Side-chain changes in a nanobody against GroES

The starting design is a nanobody modelled against one face of the co-chaperonin GroES. Nothing here is measured in the laboratory: all structures and binding effects are computed predictions. Residues are numbered sequentially along each chain, without an antibody numbering scheme.

Target sequence: MQNLKPLGDRVVIEPSPKEKQTKSGIVIPDTAEGKPMEGKIIAIGPGRLNEKGERVPMSVKVGDIVLFKKYGPEEFESEGVKYLVAEEGDLIAVVS

Starting nanobody: EVQLVESGGGLVQAGGSLRLSCVASGITENSYTMAWYRQPPGNERDWVATIGYYTIKYADSVKGRFTVSRDNAKNTLYLQMNSLEPEDTATYYCWDRFNQIWGQGTLVTVSS

Predicted starting complex, target first:
């Protein structure tokens, strides 16, 4: 398996089997477009470039558990592994 | 530090069985997805099997003969290999998705 290295402000997410984190006390409400998803960040890009050509630091790090829009990420599958690739803007919150 | 150590490789006759183990140490977080790969002598690494939280997938060449499983209490991934053929001869590696690491490999040799 080759490890994906996301570009720009993209992240690679492994979706969590725990769709709601009741132990943390956070209730995840349904949205009109479906439930938000939860997953673990397994890779992050270097950050987007601003107008001056400088990298904007990512607001998340590898290992973060995030909430994200169900239909935001692009999905790929290779060698039995699903890759969810999202932009930082598709992330809603860091849970932990 | 996370490390993966494969074991259980060896010499086996065609038609035989072998069980590989991959012990993970230094884990601070459980990985949901792990996989087995193999590298035949003089060839590129081939995917064998993946075990995820909800799914288990196999390469067509091993489907029905190999079974992947894991024991989370022991942090151990297994590969049960049955009906072995000489074409299964390879160094077998385990892979951990979250930590993005490989083990050192264990050699399996299947004699005719």
């Amino acid at each position: 398996m080759q490890n994906l290295k996301p570009l720009g402000d993209r992240v690679v997410i492994e979706p969590s089997p725990k769709e709601k984190q009741t132990k943390s006390g956070i209730v995840i409400p349904d949205t009109a477009e479906g439930k938000p998803m939860e997953g673990k960040i397994i890779a992050i890009g270097p950050g987007r470039l601003n107008e001056k050509g400088e990298r904007v630091p990512m607001s998340v790090k590898v290992g973060d558990i995030v909430l994200f829009k169900k239909y935001g990420p692009e999905e790929f599958e290779s060698e039995g592994v699903k890759y969810l690739v999202a932009e930082e803007g598709d992330l809603i919150a860091v849970v932990s | 530090e996370v490390q993966l150590v494969e074991s259980g490789g060896g010499l086996v006759q065609a038609g035989g069985s072998l069980r590989l183990s991959c012990v993970a140490s230094g884990i601070t977080e459980n990985s949901y997805t792990m996989a087995w790969y193999r590298q035949p002598p003089g060839n590129e690494r081939d995917w064998v099997a993946t075990i995820g939280y909800y799914t288990i997938k196999y390469a067509d060449s091993v489907k029905g003969r190999f079974t992947v499983s894991r024991d989370n209490a022991k942090n151990t991934l297994y590969l049960q290999m049955n009906s072995l053929e000489p074409e299964d001869t390879a160094t077998y590696y385990c892979w951990d998705r979250f930590n993005q690491i490989w083990g050192q490999g264990t050699l399996v040799t299947v004699s005719s």

In CDR1, Glu29 forms a salt bridge with target Lys40, and Thr33 hydrogen-bonds to target Glu14. CDR2 reaches the target's Pro17 and its stretch from Glu77 to Val81, where framework residues Tyr37 and Trp47 also hold Glu79. CDR3 covers the target's N-terminus and the strand residues around Ile42. Each variant alters the nanobody and is compared with the parent sequence, the best design so far.

What happens on changing Phe98 to Leu, where the CDR3 ring rests against target Lys40, Ile42 and Gly63?

Result: The modelled interface holds about level, and the parent sequence stays. Leucine may supply enough hydrophobic bulk, but the variant's placement is too uncertain to tell.

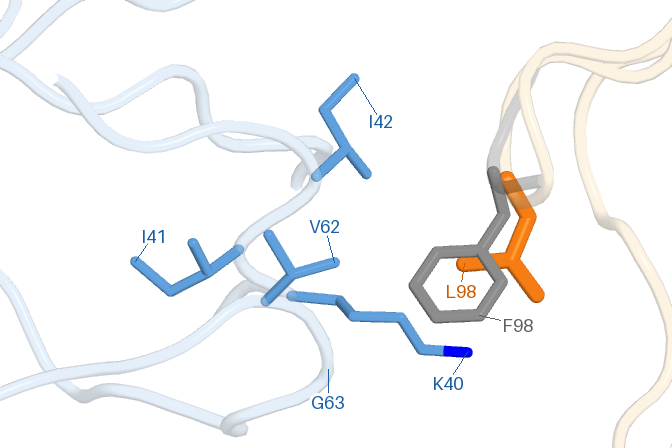
Phe98 to Leu, laid onto the parent's pose near target Lys40 and Ile42, with the old side chain gray, the new one orange and target residues blue. Dashes in these pictures mark polar contacts in a single prediction; a bond that most other predictions lack is treated as absent in the text.

What about Asn30 to Glu, Tyr32 to Glu and Gly52 to Gln together? Only Tyr32 has steady contacts, with target Glu14, Ser16 and Pro17.

Result: The modelled interface improves, and all three substitutions enter the parent sequence. Gln52 lies along target Val81 and Lys82 and hydrogen-bonds to the Lys82 backbone, while Glu30 and Glu32 only graze target Lys40 and Glu14. The nanobody's Tyr53 gains contact with target Glu14 and Ser16. The new backbone bond may help, though credit cannot be divided.

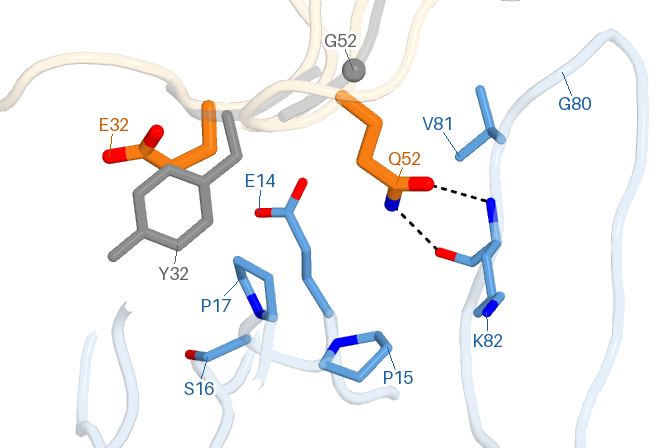
Tyr32 to Glu and Gly52 to Gln, with target Glu14, Pro17, Val81 and Lys82.

How do Tyr53 to Leu and Tyr54 to Asp fare? In CDR2, Tyr53 covers target Glu14, Ser16, Pro17 and Lys20, hydrogen-bonding to Ser16, and Tyr54 now bonds to Lys20.

Result: The pair is dropped because the modelled interface deteriorates. No reliable pose emerges, but losing both rings plausibly leaves this target loop poorly covered.

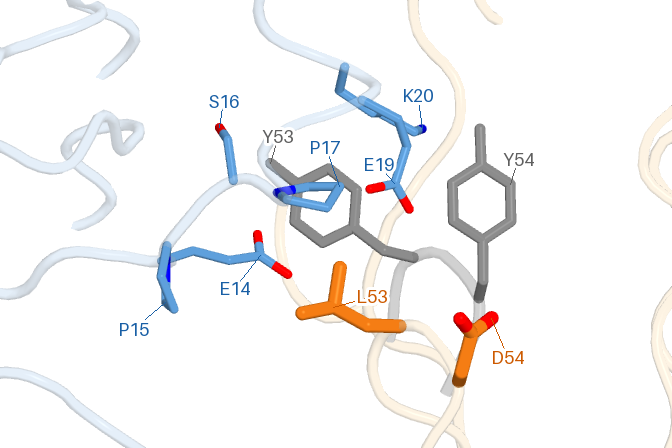
Tyr53 to Leu and Tyr54 to Asp, near target Ser16, Pro17 and Lys20.

What follows from Gln52 to Val, at the residue lying along target Val81 and Lys82?

Result: The modelled interface deteriorates, so glutamine stays. The pose is uncertain, but valine's short, nonpolar side chain cannot hydrogen-bond to the target backbone, a likely cost.

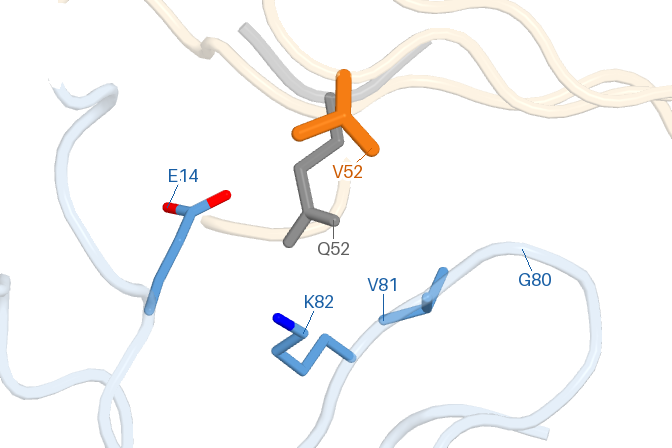
Gln52 to Val, beside target Val81 and Lys82.

And Glu32 to Asn with Gln52 to Lys? Glu32 skims target Glu14, while Gln52 bonds to the backbone of target Lys82.

Result: A sharp deterioration of the modelled interface rules out the pair. Lys52 might be repelled by target Lys82, though the model finds no settled arrangement to check this against.

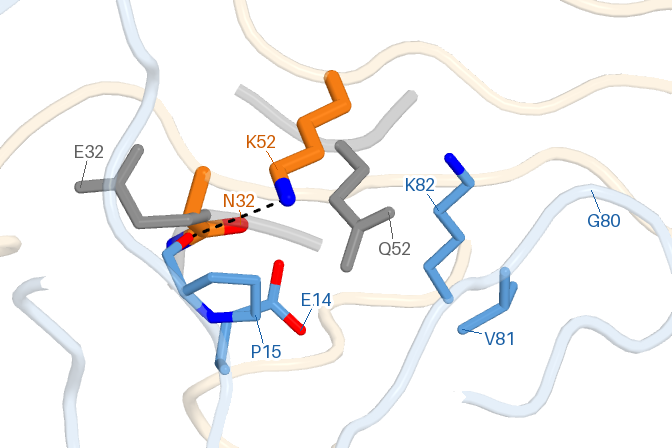
Glu32 to Asn and Gln52 to Lys, with target Glu14 and Lys82.

What comes of Tyr53 to Thr and Trp95 to Arg? Tyr53 covers the target around Pro17, and Trp95 in CDR3 leans on target Met1.

Result: The modelled interface deteriorates badly, and both aromatic residues stay. With no dependable pose, lost ring surface is only a plausible cause, and either substitution could be responsible.

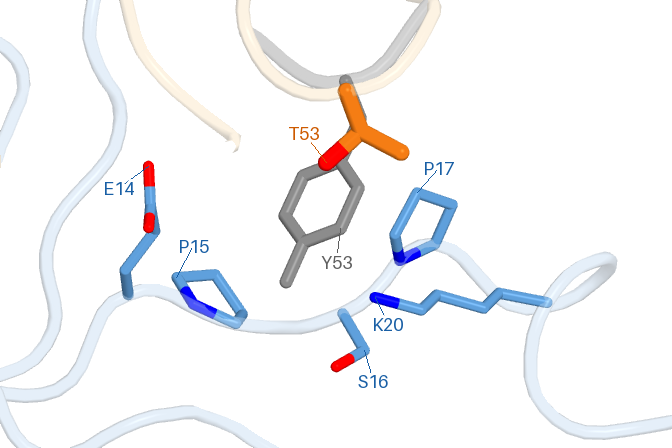
Tyr53 to Thr, near target Glu14, Ser16 and Pro17.

How does Phe98 to Ser compare, with the ring now touching target Lys40, Ile42, Val62 and Gly63?

Result: Serine is rejected as the modelled interface deteriorates. Its contacts cannot be read reliably, but since leucine was tolerated, this position probably needs hydrophobic bulk.

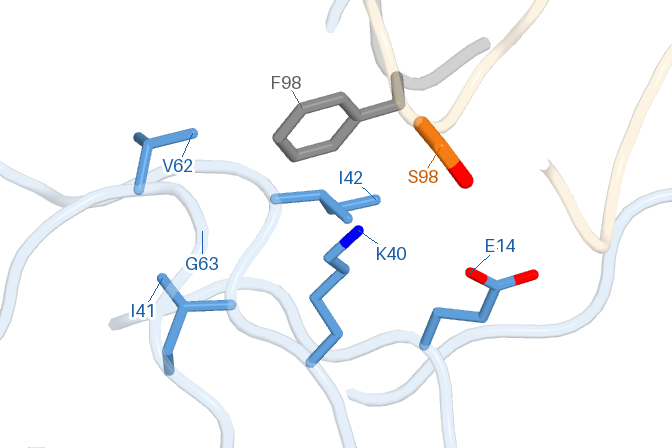
Phe98 to Ser, facing target Lys40, Ile42 and Val62.

What does Arg97 to Phe do in CDR3, where the arginine lies against target Val81 and Tyr83?

Result: The modelled interface improves greatly, and Phe97 joins the parent sequence. The ring keeps those neighbours and adds target Leu4 and Ile42, a nonpolar cluster that likely suits it better than a charged group. Nearby, the nanobody's Trp95 reaches target Val81, and its Gln100 trades a hydrogen bond with target Asn3 for one with the Leu4 backbone.

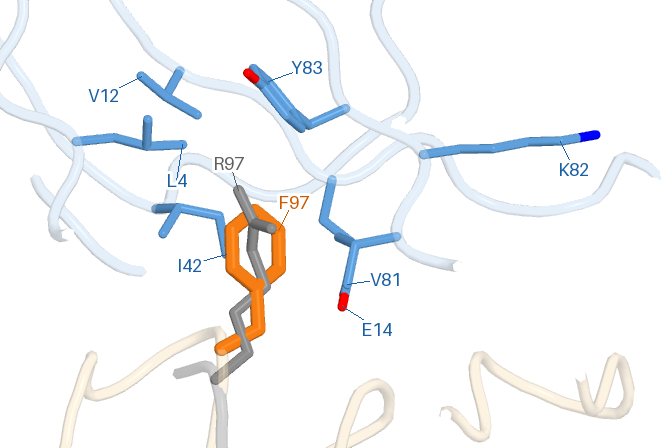
Arg97 to Phe, among target Leu4, Ile42, Val81 and Tyr83.

What of Glu32 to Lys with Asn99 to Tyr? Glu32 sits at the edge of target Glu14, and Asn99 has no steady partner.

Result: Both are carried forward, since the modelled interface improves. Lys32 settles against target Glu14, and replacing a like charge with an opposite one may help, although no salt bridge appears. Tyr99 makes no lasting contact, so its share is unknown.

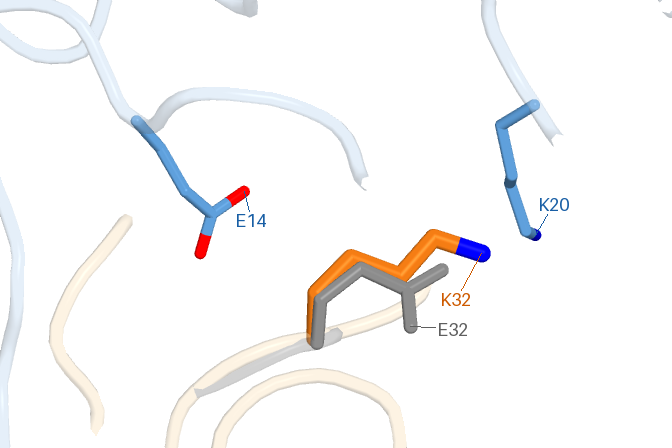
Glu32 to Lys, with target Glu14 and Lys20.

How does the design respond to Glu29 to Ile, Lys32 to Asp and Gln52 to Ser? The old residues meet target Lys40, Glu14 and Lys82, respectively.

Result: The modelled interface deteriorates severely, leaving the parent sequence in place. The variant cannot be positioned with confidence. Removing a salt bridge, putting an acid near target Glu14 and shortening the side chain at 52 could each contribute.

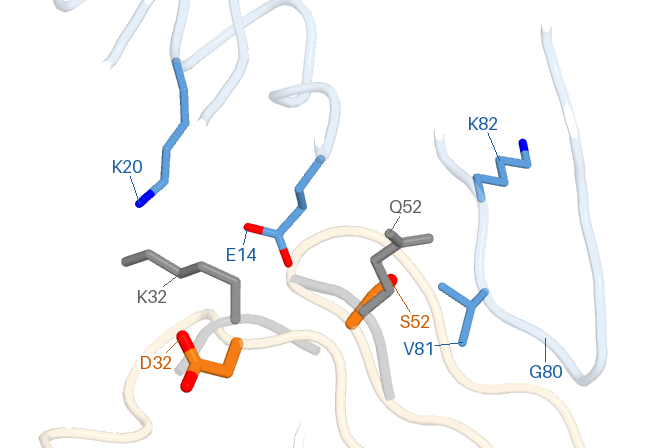
Lys32 to Asp and Gln52 to Ser, laid onto the parent's pose near target Glu14 and Lys82.

What is the effect of Tyr53 to Phe, removing the hydroxyl from the ring on target Glu14, Ser16 and Pro17?

Result: Little changes in the modelled interface, and tyrosine is retained. Phenylalanine touches the same residues, suggesting that the hydroxyl is dispensable, although the nanobody's Lys32 slips off target Glu14.

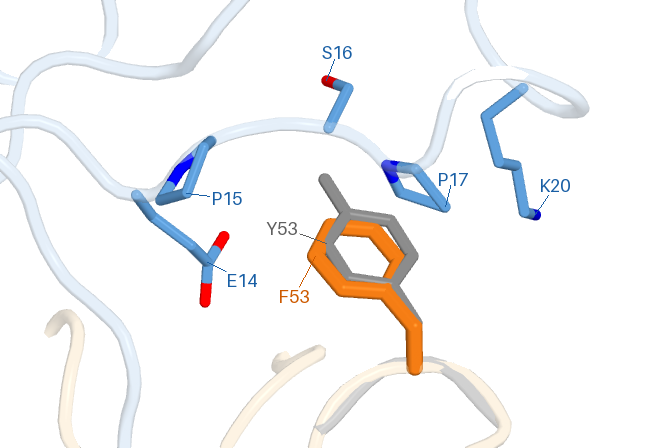
Tyr53 to Phe, against target Glu14, Ser16 and Pro17.

What happens with Thr33 to Ile, Tyr53 to Leu and Phe98 to Trp? Thr33 bonds to target Glu14 and touches Val81, Tyr53 spans target Glu14 to Pro17, and Phe98 covers the target's Ile42 patch.

Result: The modelled interface deteriorates markedly, and none is kept. Ile33 touches target Glu14 without hydrogen-bonding, Leu53 retains only target Pro17, and Trp98 loses target Val62. The nanobody's Lys32 and Phe97 also leave Glu14, so poorer engagement of that residue may be part of the cost.

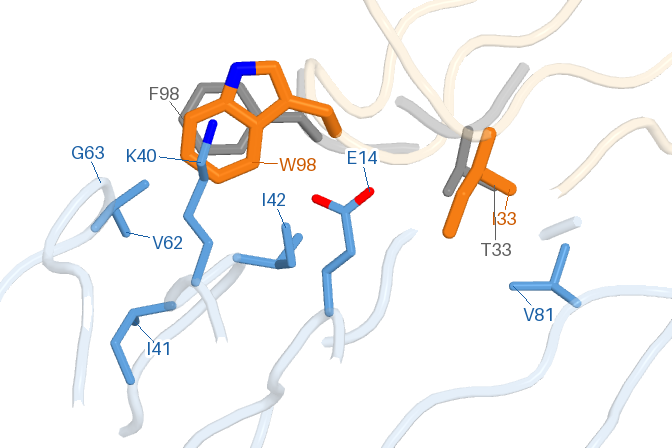
Thr33 to Ile and Phe98 to Trp, with target Glu14, Ile42 and Val81.

And Thr50 to Val, Tyr54 to Thr and Phe98 to Met? Thr50 bonds to the backbone of target Glu79 and touches Gly80, Tyr54 now lacks a steady contact, and Phe98 sits on the target's Ile42 patch.

Result: The parent sequence stands, as the modelled interface deteriorates. Val50 loses the hydrogen bond, Thr54 finds no partner, and Met98 keeps target Lys40 and Ile42 but not Val62 or Gly63. Thinner coverage there is one possible cause.

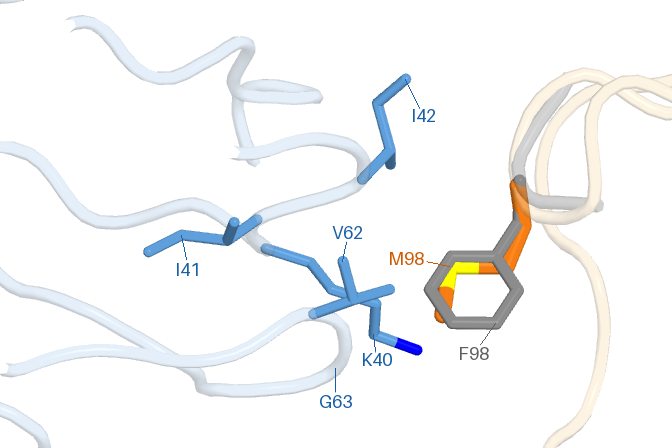
Phe98 to Met, near target Lys40, Ile42, Val62 and Gly63.

What does Thr50 to Ala do alone, given the threonine's bond to the backbone of target Glu79?

Result: The modelled interface is essentially unchanged, and threonine remains. Alanine still touches target Gly80 but loses the bond, which therefore seems to contribute little.

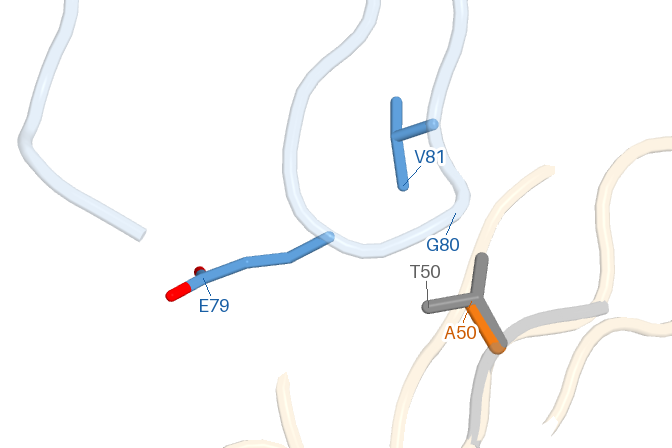
Thr50 to Ala, beside target Glu79 and Gly80.

How do Glu30 to Phe, Lys57 to Pro and Phe97 to Ser fare? Glu30 brushes target Lys40, Lys57 forms a salt bridge with target Glu77 while lying close to Lys82, and Phe97 fills the target's nonpolar cluster.

Result: The modelled interface deteriorates steeply, and the set is discarded. Phe30 has no steady contact, Pro57 keeps only target Gly80, and Ser97 merely hydrogen-bonds to target Tyr83. Given the earlier gain from Phe97, emptying the cluster probably matters, as may the lost salt bridge.

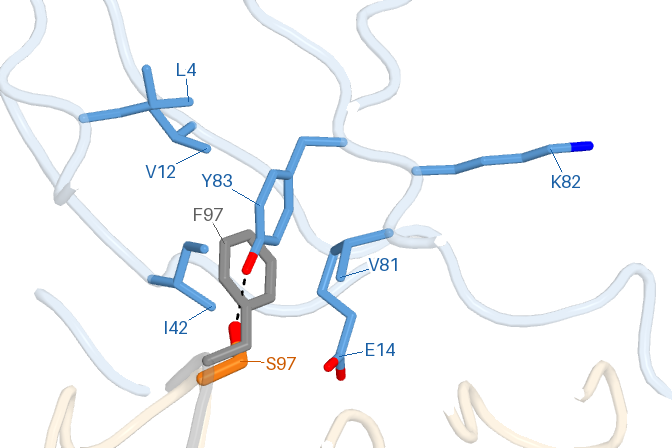
Phe97 to Ser, among target Leu4, Ile42, Val81 and Tyr83.

What about Lys32 to Tyr, Thr50 to Phe and Gln52 to Trp, replacing residues that meet target Glu14, Glu79 and Lys82, respectively?

Result: With a large deterioration in the modelled interface, the variant is set aside. No trustworthy pose is found, though large rings at 50 and 52 may crowd the target backbone.

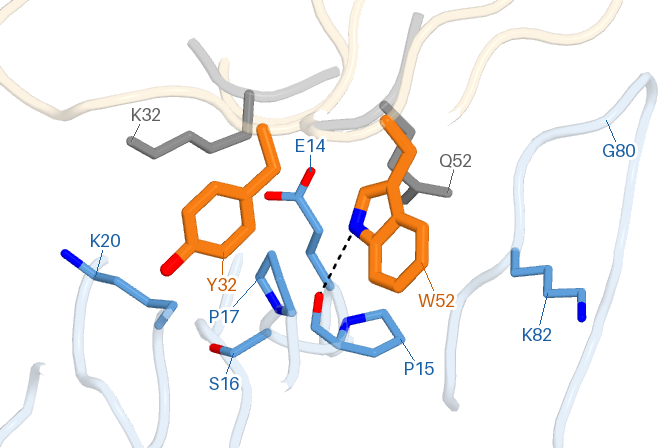
Lys32 to Tyr and Gln52 to Trp, near target Glu14, Pro17 and Lys82.

What follows from Glu29 to Trp, Tyr53 to Arg and Phe98 to Ile? Glu29 pairs with target Lys40, and the two rings cover the target around Pro17 and Ile42.

Result: The modelled interface deteriorates heavily, so the parent sequence stays. Trp29 finds no steady partner, Arg53 keeps only target Pro17, and Ile98 gains target Glu14 but loses Val62 and Gly63. The missing salt bridge and reduced ring coverage may both count.

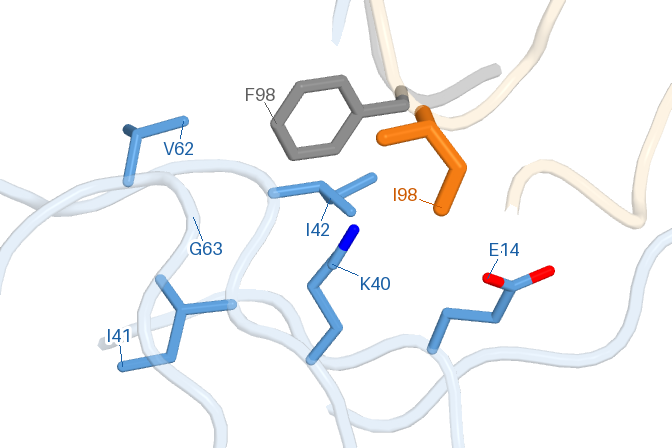
Phe98 to Ile, with target Glu14, Lys40 and Ile42.

What comes of Phe98 to Ala with Gln100 to Glu? Phe98 lies over target Lys40 and Ile42, while Gln100 touches target Asn3 and bonds to the Leu4 backbone.

Result: Neither is adopted, because the modelled interface deteriorates strongly. Both new residues make only glancing contacts, and the nanobody's Phe97 loses target Leu4. Alanine is probably too small, and glutamate lacks glutamine's hydrogen-bond donor.

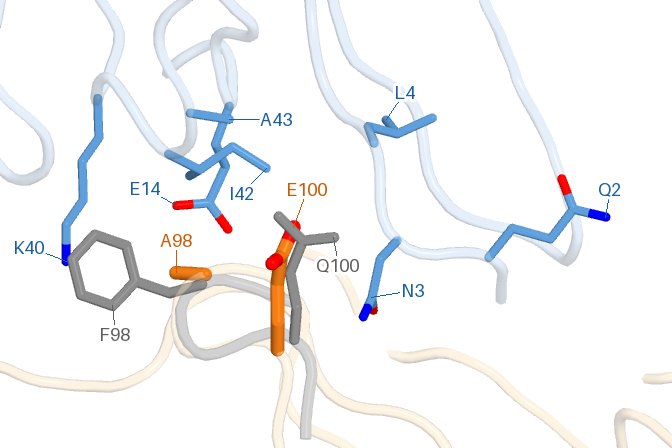
Phe98 to Ala and Gln100 to Glu, near target Asn3, Leu4, Lys40 and Ile42.

The best design overall carries Asn30 to Glu, Tyr32 to Lys, Gly52 to Gln, Arg97 to Phe and Asn99 to Tyr. Its modelled interface is confidently placed and greatly improved over the start.

Final nanobody: EVQLVESGGGLVQAGGSLRLSCVASGITEESKTMAWYRQPPGNERDWVATIQYYTIKYADSVKGRFTVSRDNAKNTLYLQMNSLEPEDTATYYCWDFFYQIWGQGTLVTVSS

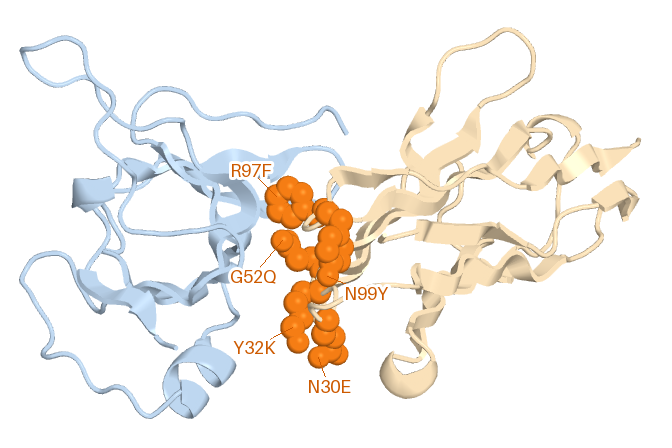
The whole final complex, with the target pale blue, the nanobody pale orange and side chains that differ from the start as orange spheres.

For this target, the predictions most clearly favor phenylalanine at nanobody position 97, amid target Leu4, Ile42, Val81 and Tyr83. Beside it, position 98 needs hydrophobic bulk, with phenylalanine the safest choice and leucine apparently tolerated. Position 53 suits an aromatic ring over target Pro17, with or without a hydroxyl, and position 52 suits glutamine bonding to the target's Lys82 backbone. Position 50 accepts threonine or alanine.

On evidence from combined substitutions only, the predictions also favor Glu29 opposite target Lys40, Lys32 and Thr33 at target Glu14, Lys57 opposite target Glu77, Trp95 on target Met1 and Gln100 at target Leu4. They argue against small or polar residues at 97 and 98, nonaromatic residues at 53, an acid at 32 and bulky rings at 50 and 52.